User: What part of the target does this binder cover?

Expert: It covers a mostly helical face of an HTH marR-type domain-containing protein from Methanobacteriaceae, running from a hydrophobic patch near the N-terminus along a helix rich in charged and polar side chains. The binder is a 77-residue minibinder that makes contact mainly through its first two helices. Nothing here is measured: all structures and effects on binding are model predictions.

User: These are the sequences.

Target: MPFEDIPTAPFISIIYREHAKYINENVKQEELSFGLHPLLIIIYRNDGISQEQLAEALHLNESTITRNLKKLEDKGLIEKIKDKRKKIIKVTPKGGNIAQKVMNYDAMWDEKIKENLTDEEYDNFLKILRKISEDLI

Starting binder: SSEEDLERFLKWMRSLAKSFVNSVENYRRTGDEDFFEEMLGIIDYELGKLLRIARALGISAEEAERILAELIREAAQ

Co-folded model of the target and the binder:
């Protein structure tokens, strides 16, 4: 039958899309475009990361990273600092404030997906999701 | 059941329609091309799966597209 044995990917796609909509709606109130919020969060969590380390971690070419970092810098959310031979990236106080708000939106997203689940269902979902995700990275 | 499968199909189609309208409205307000392109790619992928489900339910691709167009009009109100 049409929905029997549907693989996991379409359902992951639905969840990703709905989360993307939610985050985009909330981050636009912080004047942050959708594509920039994950980059800001990574920099916030790894204050002082080099541009080379960031490109490697994200598997992105240097031109893409440079363009997106300039957007964050122009908004006053990060600073690029030369430390000897490396360019390191630090979050500004404004950038840290916005990063914290974005991470709080994730907590609120968790409350949204819990609405139709028991505590046991949610805990099991999270456990399985973590296991699968850790095996893939 | 067949009726339950149709209801799930229509619910998913409606979700795609709402996401498409939201993505267009977001683009008009913000000019965020990255978000718009991301959402269109996701919607296209999901629609491909839904068209295979539609075929299994006896719904032609043309009828499924007509249903989507109607749901888009509803979501835009």
């Amino acid at each position: 039958m049409p929905f029997e044995d549907i693989p996991t990917a379409p359902f992951i796609s639905i969840i990703y899309r709905e989360h993307a909509k939610y985050i985009n709606e909330n981050v636009k109130q912080e004047e942050l475009s959708f594509g920039l919020h994950p980059l800001l969060i990574i920099i916030y969590r790894n204050d002082g990361i080099s541009q080379e380390q960031l490109a490697e971690a994200l598997h992105l070419n240097e031109s893409t990273i440079t363009r997106n970092l300039k957007k964050l810098e122009d908004k006053g959310l990060i600073e690029k600092i030369k430390d000897k031979r490396k360019k390191i990236i630090k979050v500004t106080p404004k950038g840290g404030n916005i990063a914290q708000k974005v991470m709080n939106y994730d907590a609120m997203w968790d409350e949204k997906i819990k609405e139709n689940l028991t505590d046991e269902e949610y805990d099991n979902f999270l456990k399985i999701l973590r296991k699968i995700s850790e095996d893939l990275i | 059941s067949s009726e339950e499968d149709l209801e799930r199909f229509l619910k998913w189609m409606r979700s795609l329609a709402k996401s498409f309208v939201n993505s267009v409205e977001n683009y008009r307000r913000t000019g965020d091309e990255d978000f718009f392109e991301e959402m269109l790619g996701i919607i296209d992928y999901e629609l491909g799966k839904l068209l295979r489900i539609a075929r299994a339910l006896g719904i032609s691709a043309e009828e499924a597209e007509r249903i989507l167009a109607e749901l888009i009009r509803e979501a835009a109100q």

Each mutant is compared with the reference, the best binder so far. What do R8V and E38W do together?

Expert: Binder R8, in helix 1, rests on target F3, while E38, in helix 2, lies against target Y16 and hydrogen-bonds to it. The pair is predicted to weaken binding sharply, leaving no reliable pose. Valine may be too short, or tryptophan too bulky, but their effects cannot be separated.

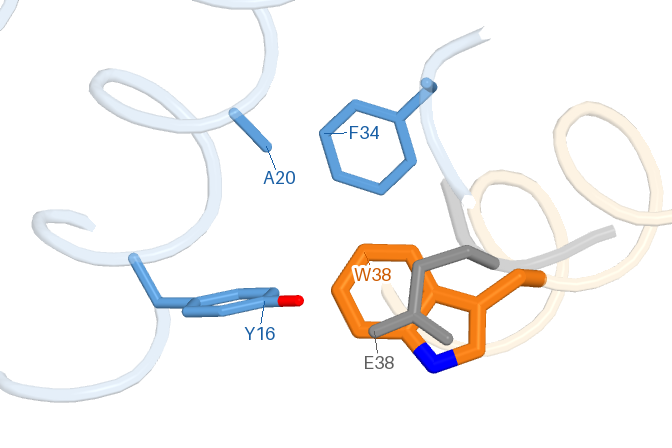
E38W beside target Y16, A20 and F34, with the old side chain gray, the new one orange and target residues blue. Here and below, any dashes link polar atoms that lie close in one sampled model; the text goes by what most predictions agree on, which may be fewer bonds.

User: What about I42Y with E46T?

Expert: Both are in helix 2. I42 contacts target Y16 and R17. E46 nestles against target S13, I14 and R17, hydrogen-bonding to S13 and the I14 backbone and forming a salt bridge with R17. The mutant comes out far behind in the prediction, with its placement uncertain. Threonine lacks glutamate's reach and charge, a plausible cause, though tyrosine could contribute.

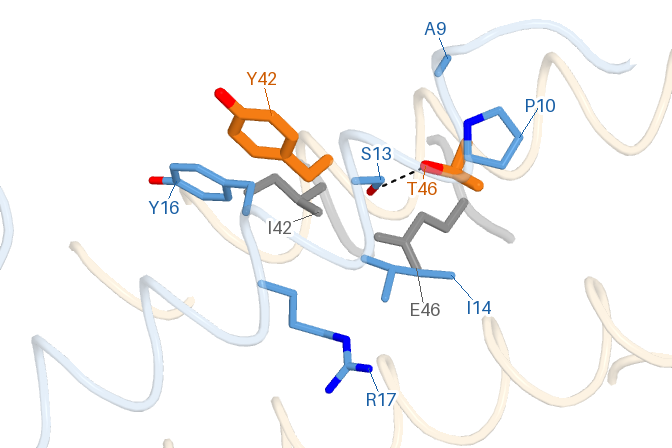
E46T and I42Y with target S13, I14, Y16 and R17.

User: And I53K?

Expert: I53, further along helix 2, meets target F3 and I6. Lysine is computed to be highly unfavorable, and no dependable complex emerges. A charge probably sits poorly against these hydrophobic partners.

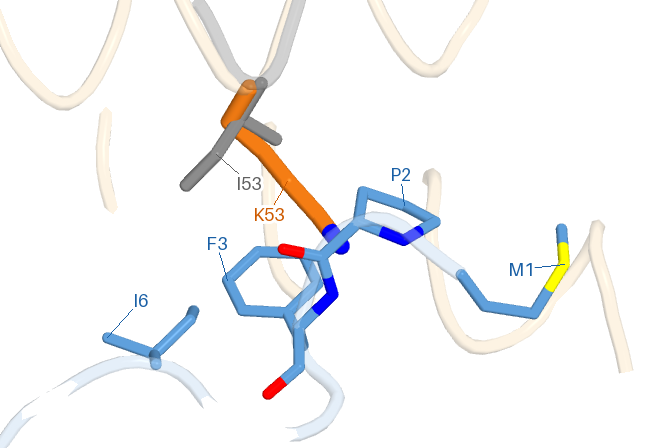
I53K near target P2, F3 and I6.

User: How does I53V compare?

Expert: It trims a single carbon from the isoleucine touching target F3 and I6. This mutant also underperforms badly in silico and has no trustworthy pose. The site seems to need isoleucine's reach and shape as well as its hydrophobicity.

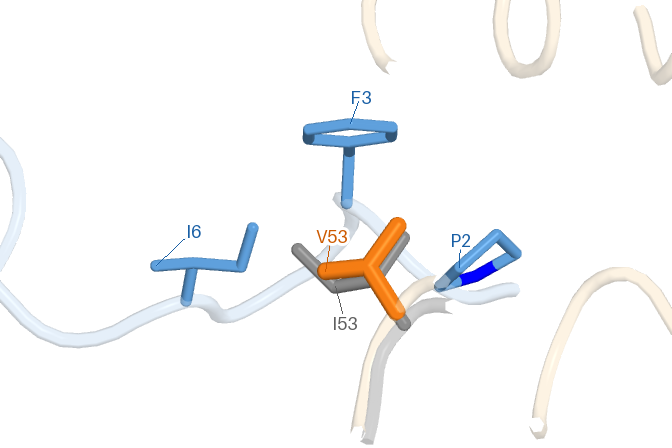
I53V near target P2, F3 and I6.

User: What happens with N26Q?

Expert: N26, in helix 1, only grazes target N24 and K28. Predicted binding is essentially unchanged. The longer glutamine settles against N24, and binder N22 gains a hydrogen bond there, but binder D32 loses one to the target F34 backbone. Such gains and losses may cancel.

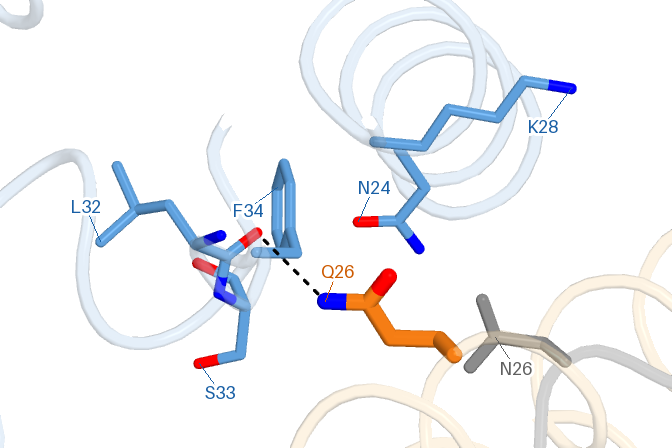
N26Q with target N24 and K28.

User: And A56V?

Expert: A56, late in helix 2, touches target P2. The substitution is computed to be about neutral. Valine keeps that contact while binder L57 loses its own with P2, so the added bulk seems to bring no net gain.

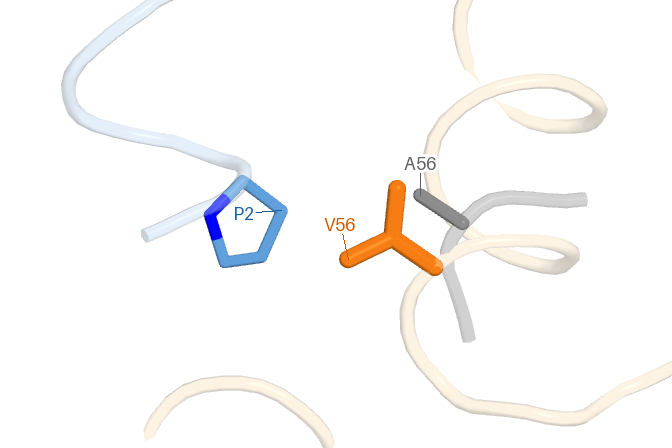
A56V beside target P2.

User: What does E46Q do?

Expert: It replaces the glutamate that links to target S13, I14 and R17 with an amide of similar size. That is predicted to diminish binding severely, with no convincing pose. Glutamine can hydrogen-bond but cannot form the salt bridge to R17, which suggests the negative charge matters.

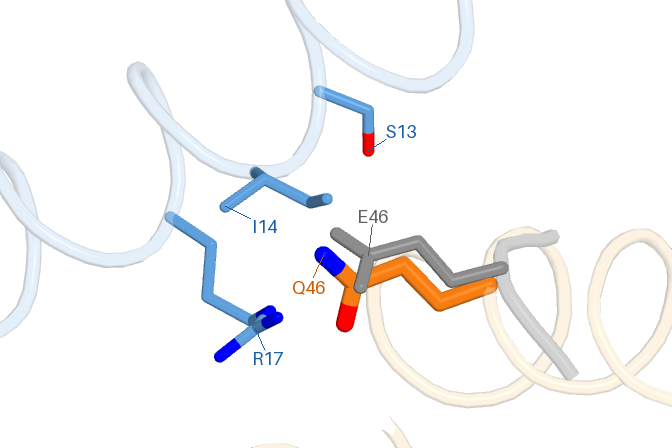
E46Q with target S13, I14 and R17.

User: What about D5E?

Expert: D5, early in helix 1, leans on target P2 and F3. The mutant falls far behind in the prediction and cannot be placed reliably. The charge is retained, and the contacts do not explain why a slightly longer side chain costs so much.

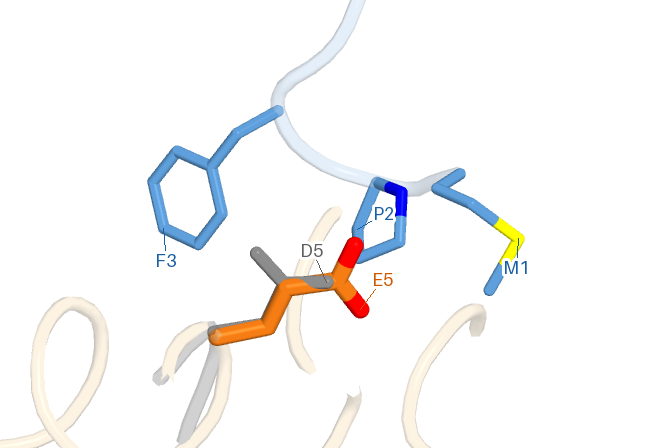
D5E near target M1, P2 and F3.

User: How do L16F and A56M fare?

Expert: L16, in helix 1, just brushes target R17, and A56 touches target P2. Together the substitutions are computed to be strongly unfavorable, and the binding mode is unresolved. Either larger side chain might cause crowding, and the tolerance of valine at 56 need not extend to methionine.

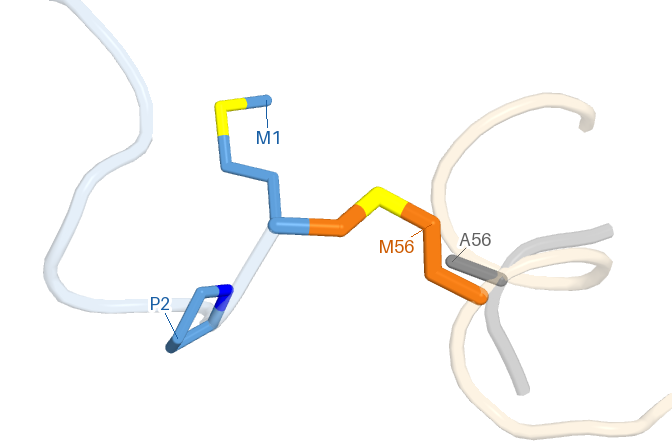
A56M near target M1 and P2.

User: And I43V with E46A?

Expert: I43, in helix 2, has only marginal contact with target R17, whereas E46 bonds to target S13, I14 and R17. The mutant heavily underperforms in silico, without a credible pose. Alanine can make none of those polar bonds, so E46A is the likelier cause, consistent with E46Q alone.

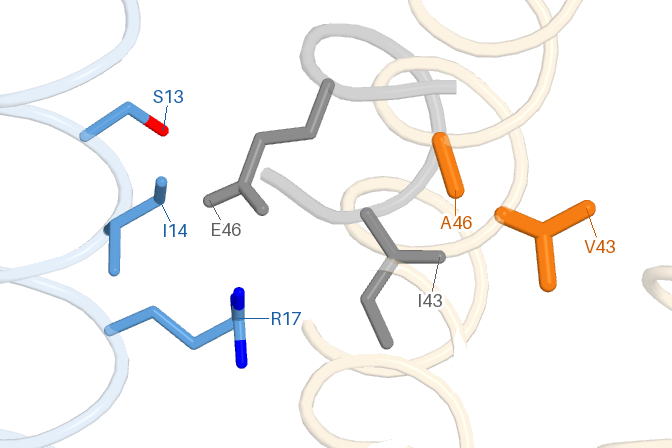
E46A and I43V with target S13, I14 and R17.

User: What happens with Y45F?

Expert: Y45, in helix 2, lies against target S13. Removing its hydroxyl is predicted to boost binding, and this mutant becomes the reference. F45 touches target A9 and P10 as well as S13, probably because a plain ring suits that largely nonpolar patch. Elsewhere, binder N22 and N26 engage target N24, and binder R29's close approach to the like-charged target K28 eases.

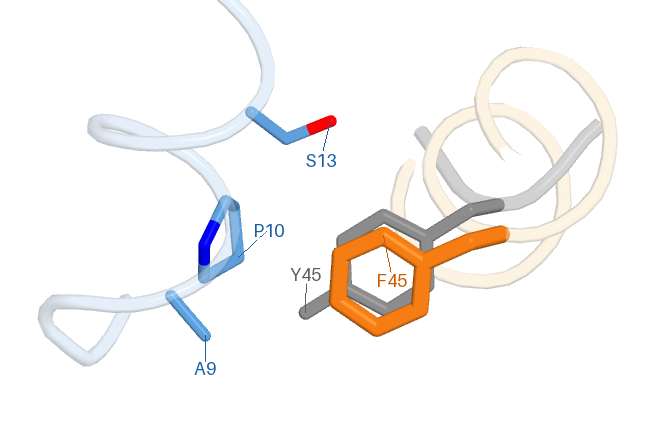
Y45F with target A9, P10 and S13.

User: What about R8K with F9Y?

Expert: In helix 1, R8 rests on target F3 and F9 now only skims it. The pair is predicted to weaken binding and is not kept. Both new residues contact F3 much as before, but binder N22 loses its contacts with target K21 and N24, and binder R29 again crowds target K28. A small shift in pose may be responsible, caused by either substitution.

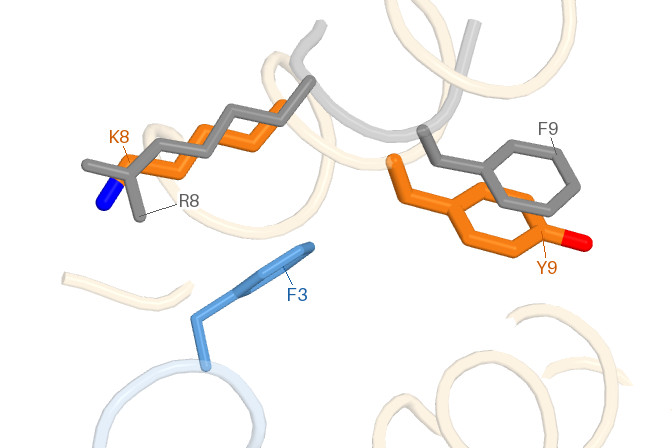
R8K and F9Y beside target F3.

User: And R29E with I42Y?

Expert: R29, late in helix 1, lies against target K28 and hydrogen-bonds to the target L32 backbone; I42 contacts target Y16 and R17. The mutant comes out level in the prediction, so the reference stays. E29 forms a salt bridge with K28 instead, and Y42 extends to target S13, but binder L16 loses contact with R17. Tyrosine is tolerated here, which points toward E46T as the problem in their earlier pairing.

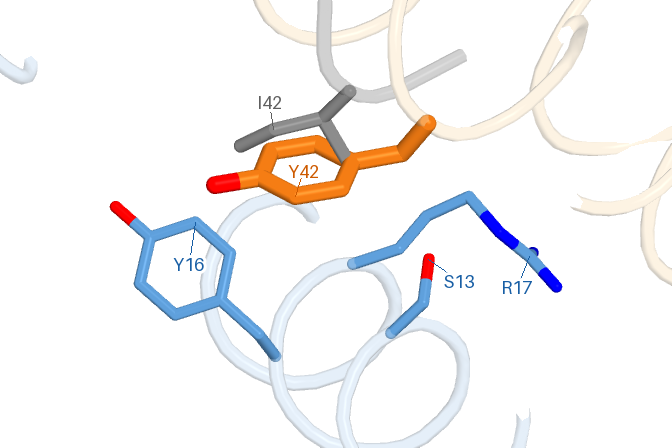
I42Y with target S13, Y16 and R17.

User: What do N26T and F35E do?

Expert: N26 now contacts target N24, while F35, early in helix 2, lies against target A20, F34 and G35. This mutant outperforms the reference in silico and replaces it. T26 stays on N24. E35 keeps the F34 contact and hydrogen-bonds to target N24, S33 and the G35 backbone, while binder M39 picks up A20. Satisfying those polar groups plausibly helps, although neither substitution is seen alone.

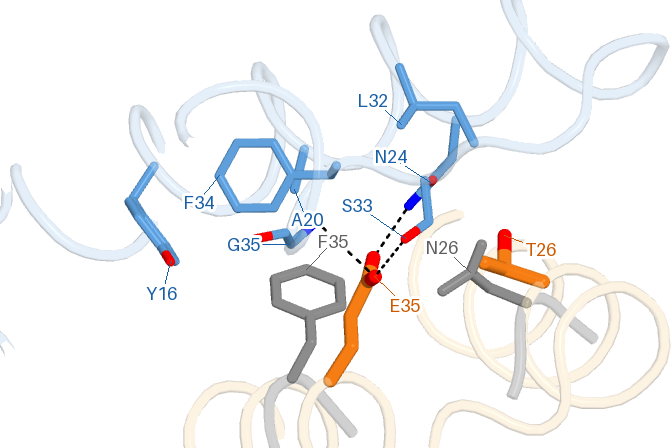
F35E and N26T with target A20, N24, S33, F34 and G35.

User: How about R8V with E35Q?

Expert: R8 rests on target F3, and E35 bonds to target N24, S33 and G35. The pair is computed to be very unfavorable, yielding no secure pose. Glutamine may accept those hydrogen bonds less well, but R8V also appears in an earlier steep loss and could be the cause instead.

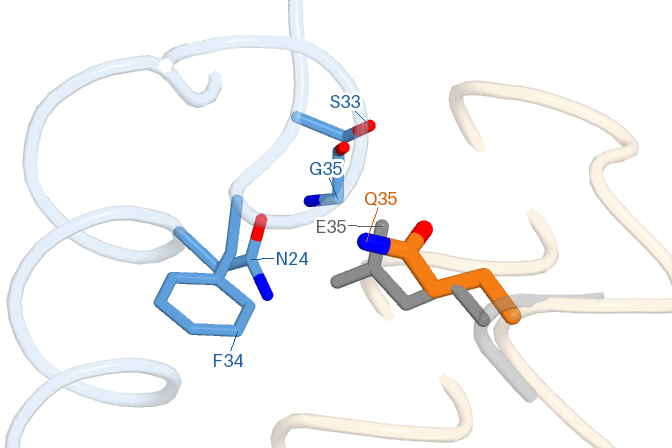
E35Q with target N24, S33, F34 and G35.

User: And S15A with D32S?

Expert: S15, in helix 1, hydrogen-bonds to target R17 and E18. D32, in the loop between the helices, now forms a salt bridge with target K71. The mutant is predicted to diminish binding greatly, and its position is indeterminate. Losing the hydroxyl, the charge or both could account for that.

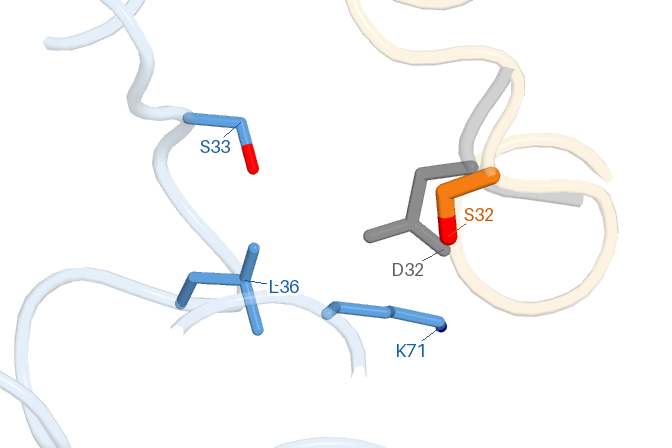
D32S near target S33, L36 and K71.

User: What does K49W do?

Expert: K49, in helix 2, touches target P10. Tryptophan is predicted to strengthen binding and is carried into the reference. W49 spans target P7 and P10, and binder I53 regains contact with target I6. A broad aromatic face probably covers the proline rings better than a flexible, charged chain.

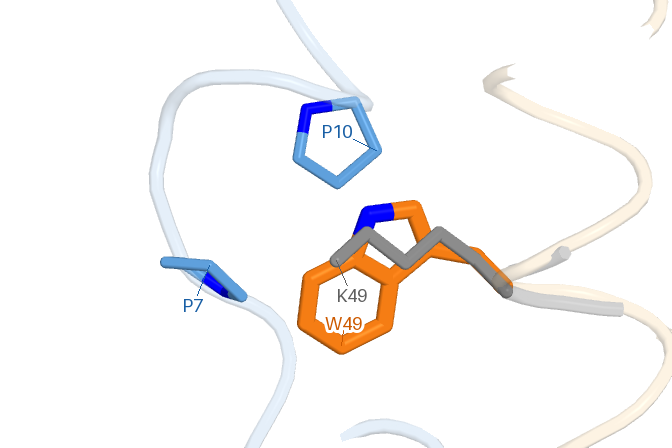
K49W with target P7 and P10.

User: What about R8K with I43N?

Expert: R8 lies on target F3, and I43 scarcely reaches target R17. The mutant comes out behind in the prediction and is set aside. K8 still meets F3, but N43 has no lasting target contact. Despite new hydrogen bonds elsewhere, binder M39 and E46 lose their packing against target A20 and I14, respectively. Asparagine may unsettle helix 2, though R8K is shared with another weaker mutant.

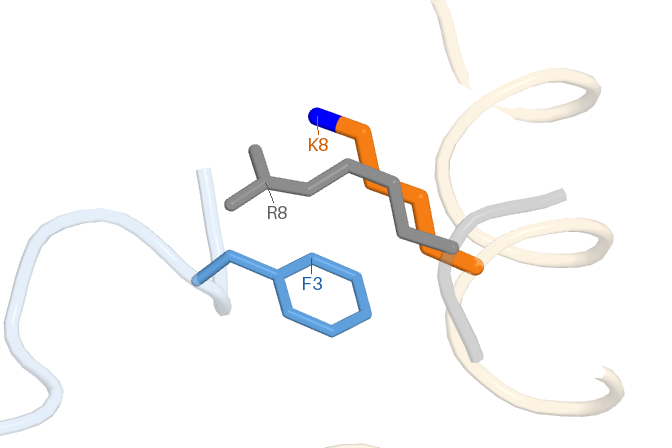
R8K beside target F3.

User: Which design is best overall?

Expert: The one carrying N26T, F35E, Y45F and K49W. It comes out far ahead of the starting binder in the prediction, with a confidently modelled interface.

Final binder: SSEEDLERFLKWMRSLAKSFVNSVETYRRTGDEDEFEEMLGIIDFELGWLLRIARALGISAEEAERILAELIREAAQ

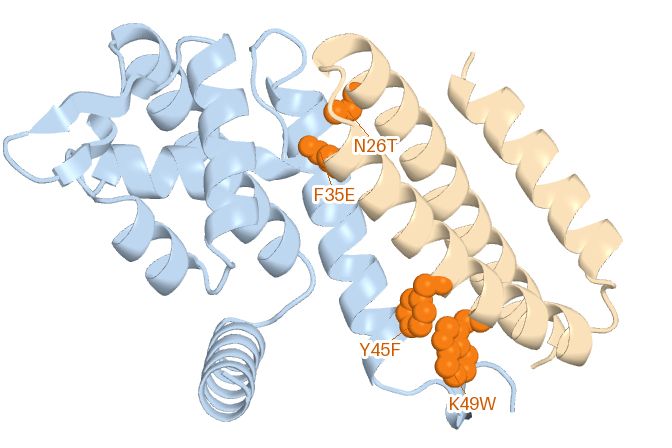
The final complex, with the target pale blue, the binder pale orange and side chains that differ from the start as orange spheres.

User: So what does this target want from a binder?

Expert: The predictions favor hydrophobic cover near the target's N-terminus: binder I53 on P2, F3 and I6, tryptophan at 49 on P7 and P10, and phenylalanine at 45 on A9, P10 and S13. Binder W12, never varied, covers target F3, P10 and I14.

Further along, they favor well-placed polar groups, above all binder E46 against target S13, I14 and R17. Binder S15 bonds to target R17 and E18, E38 to target Y16, D32 to target K71, and E35, introduced with T26, to target N24, S33 and G35. Support for these is less direct, since they change only in pairs.

The predictions argue against removing the charge at binder position 46, shortening or charging I53, and lengthening D5. Binder R8 is safest retained, as every mutant replacing it falls behind, though always with a second substitution. Positions 26, 29, 42 and 56 tolerate some variation, but extra contacts alone do not ensure better predicted binding.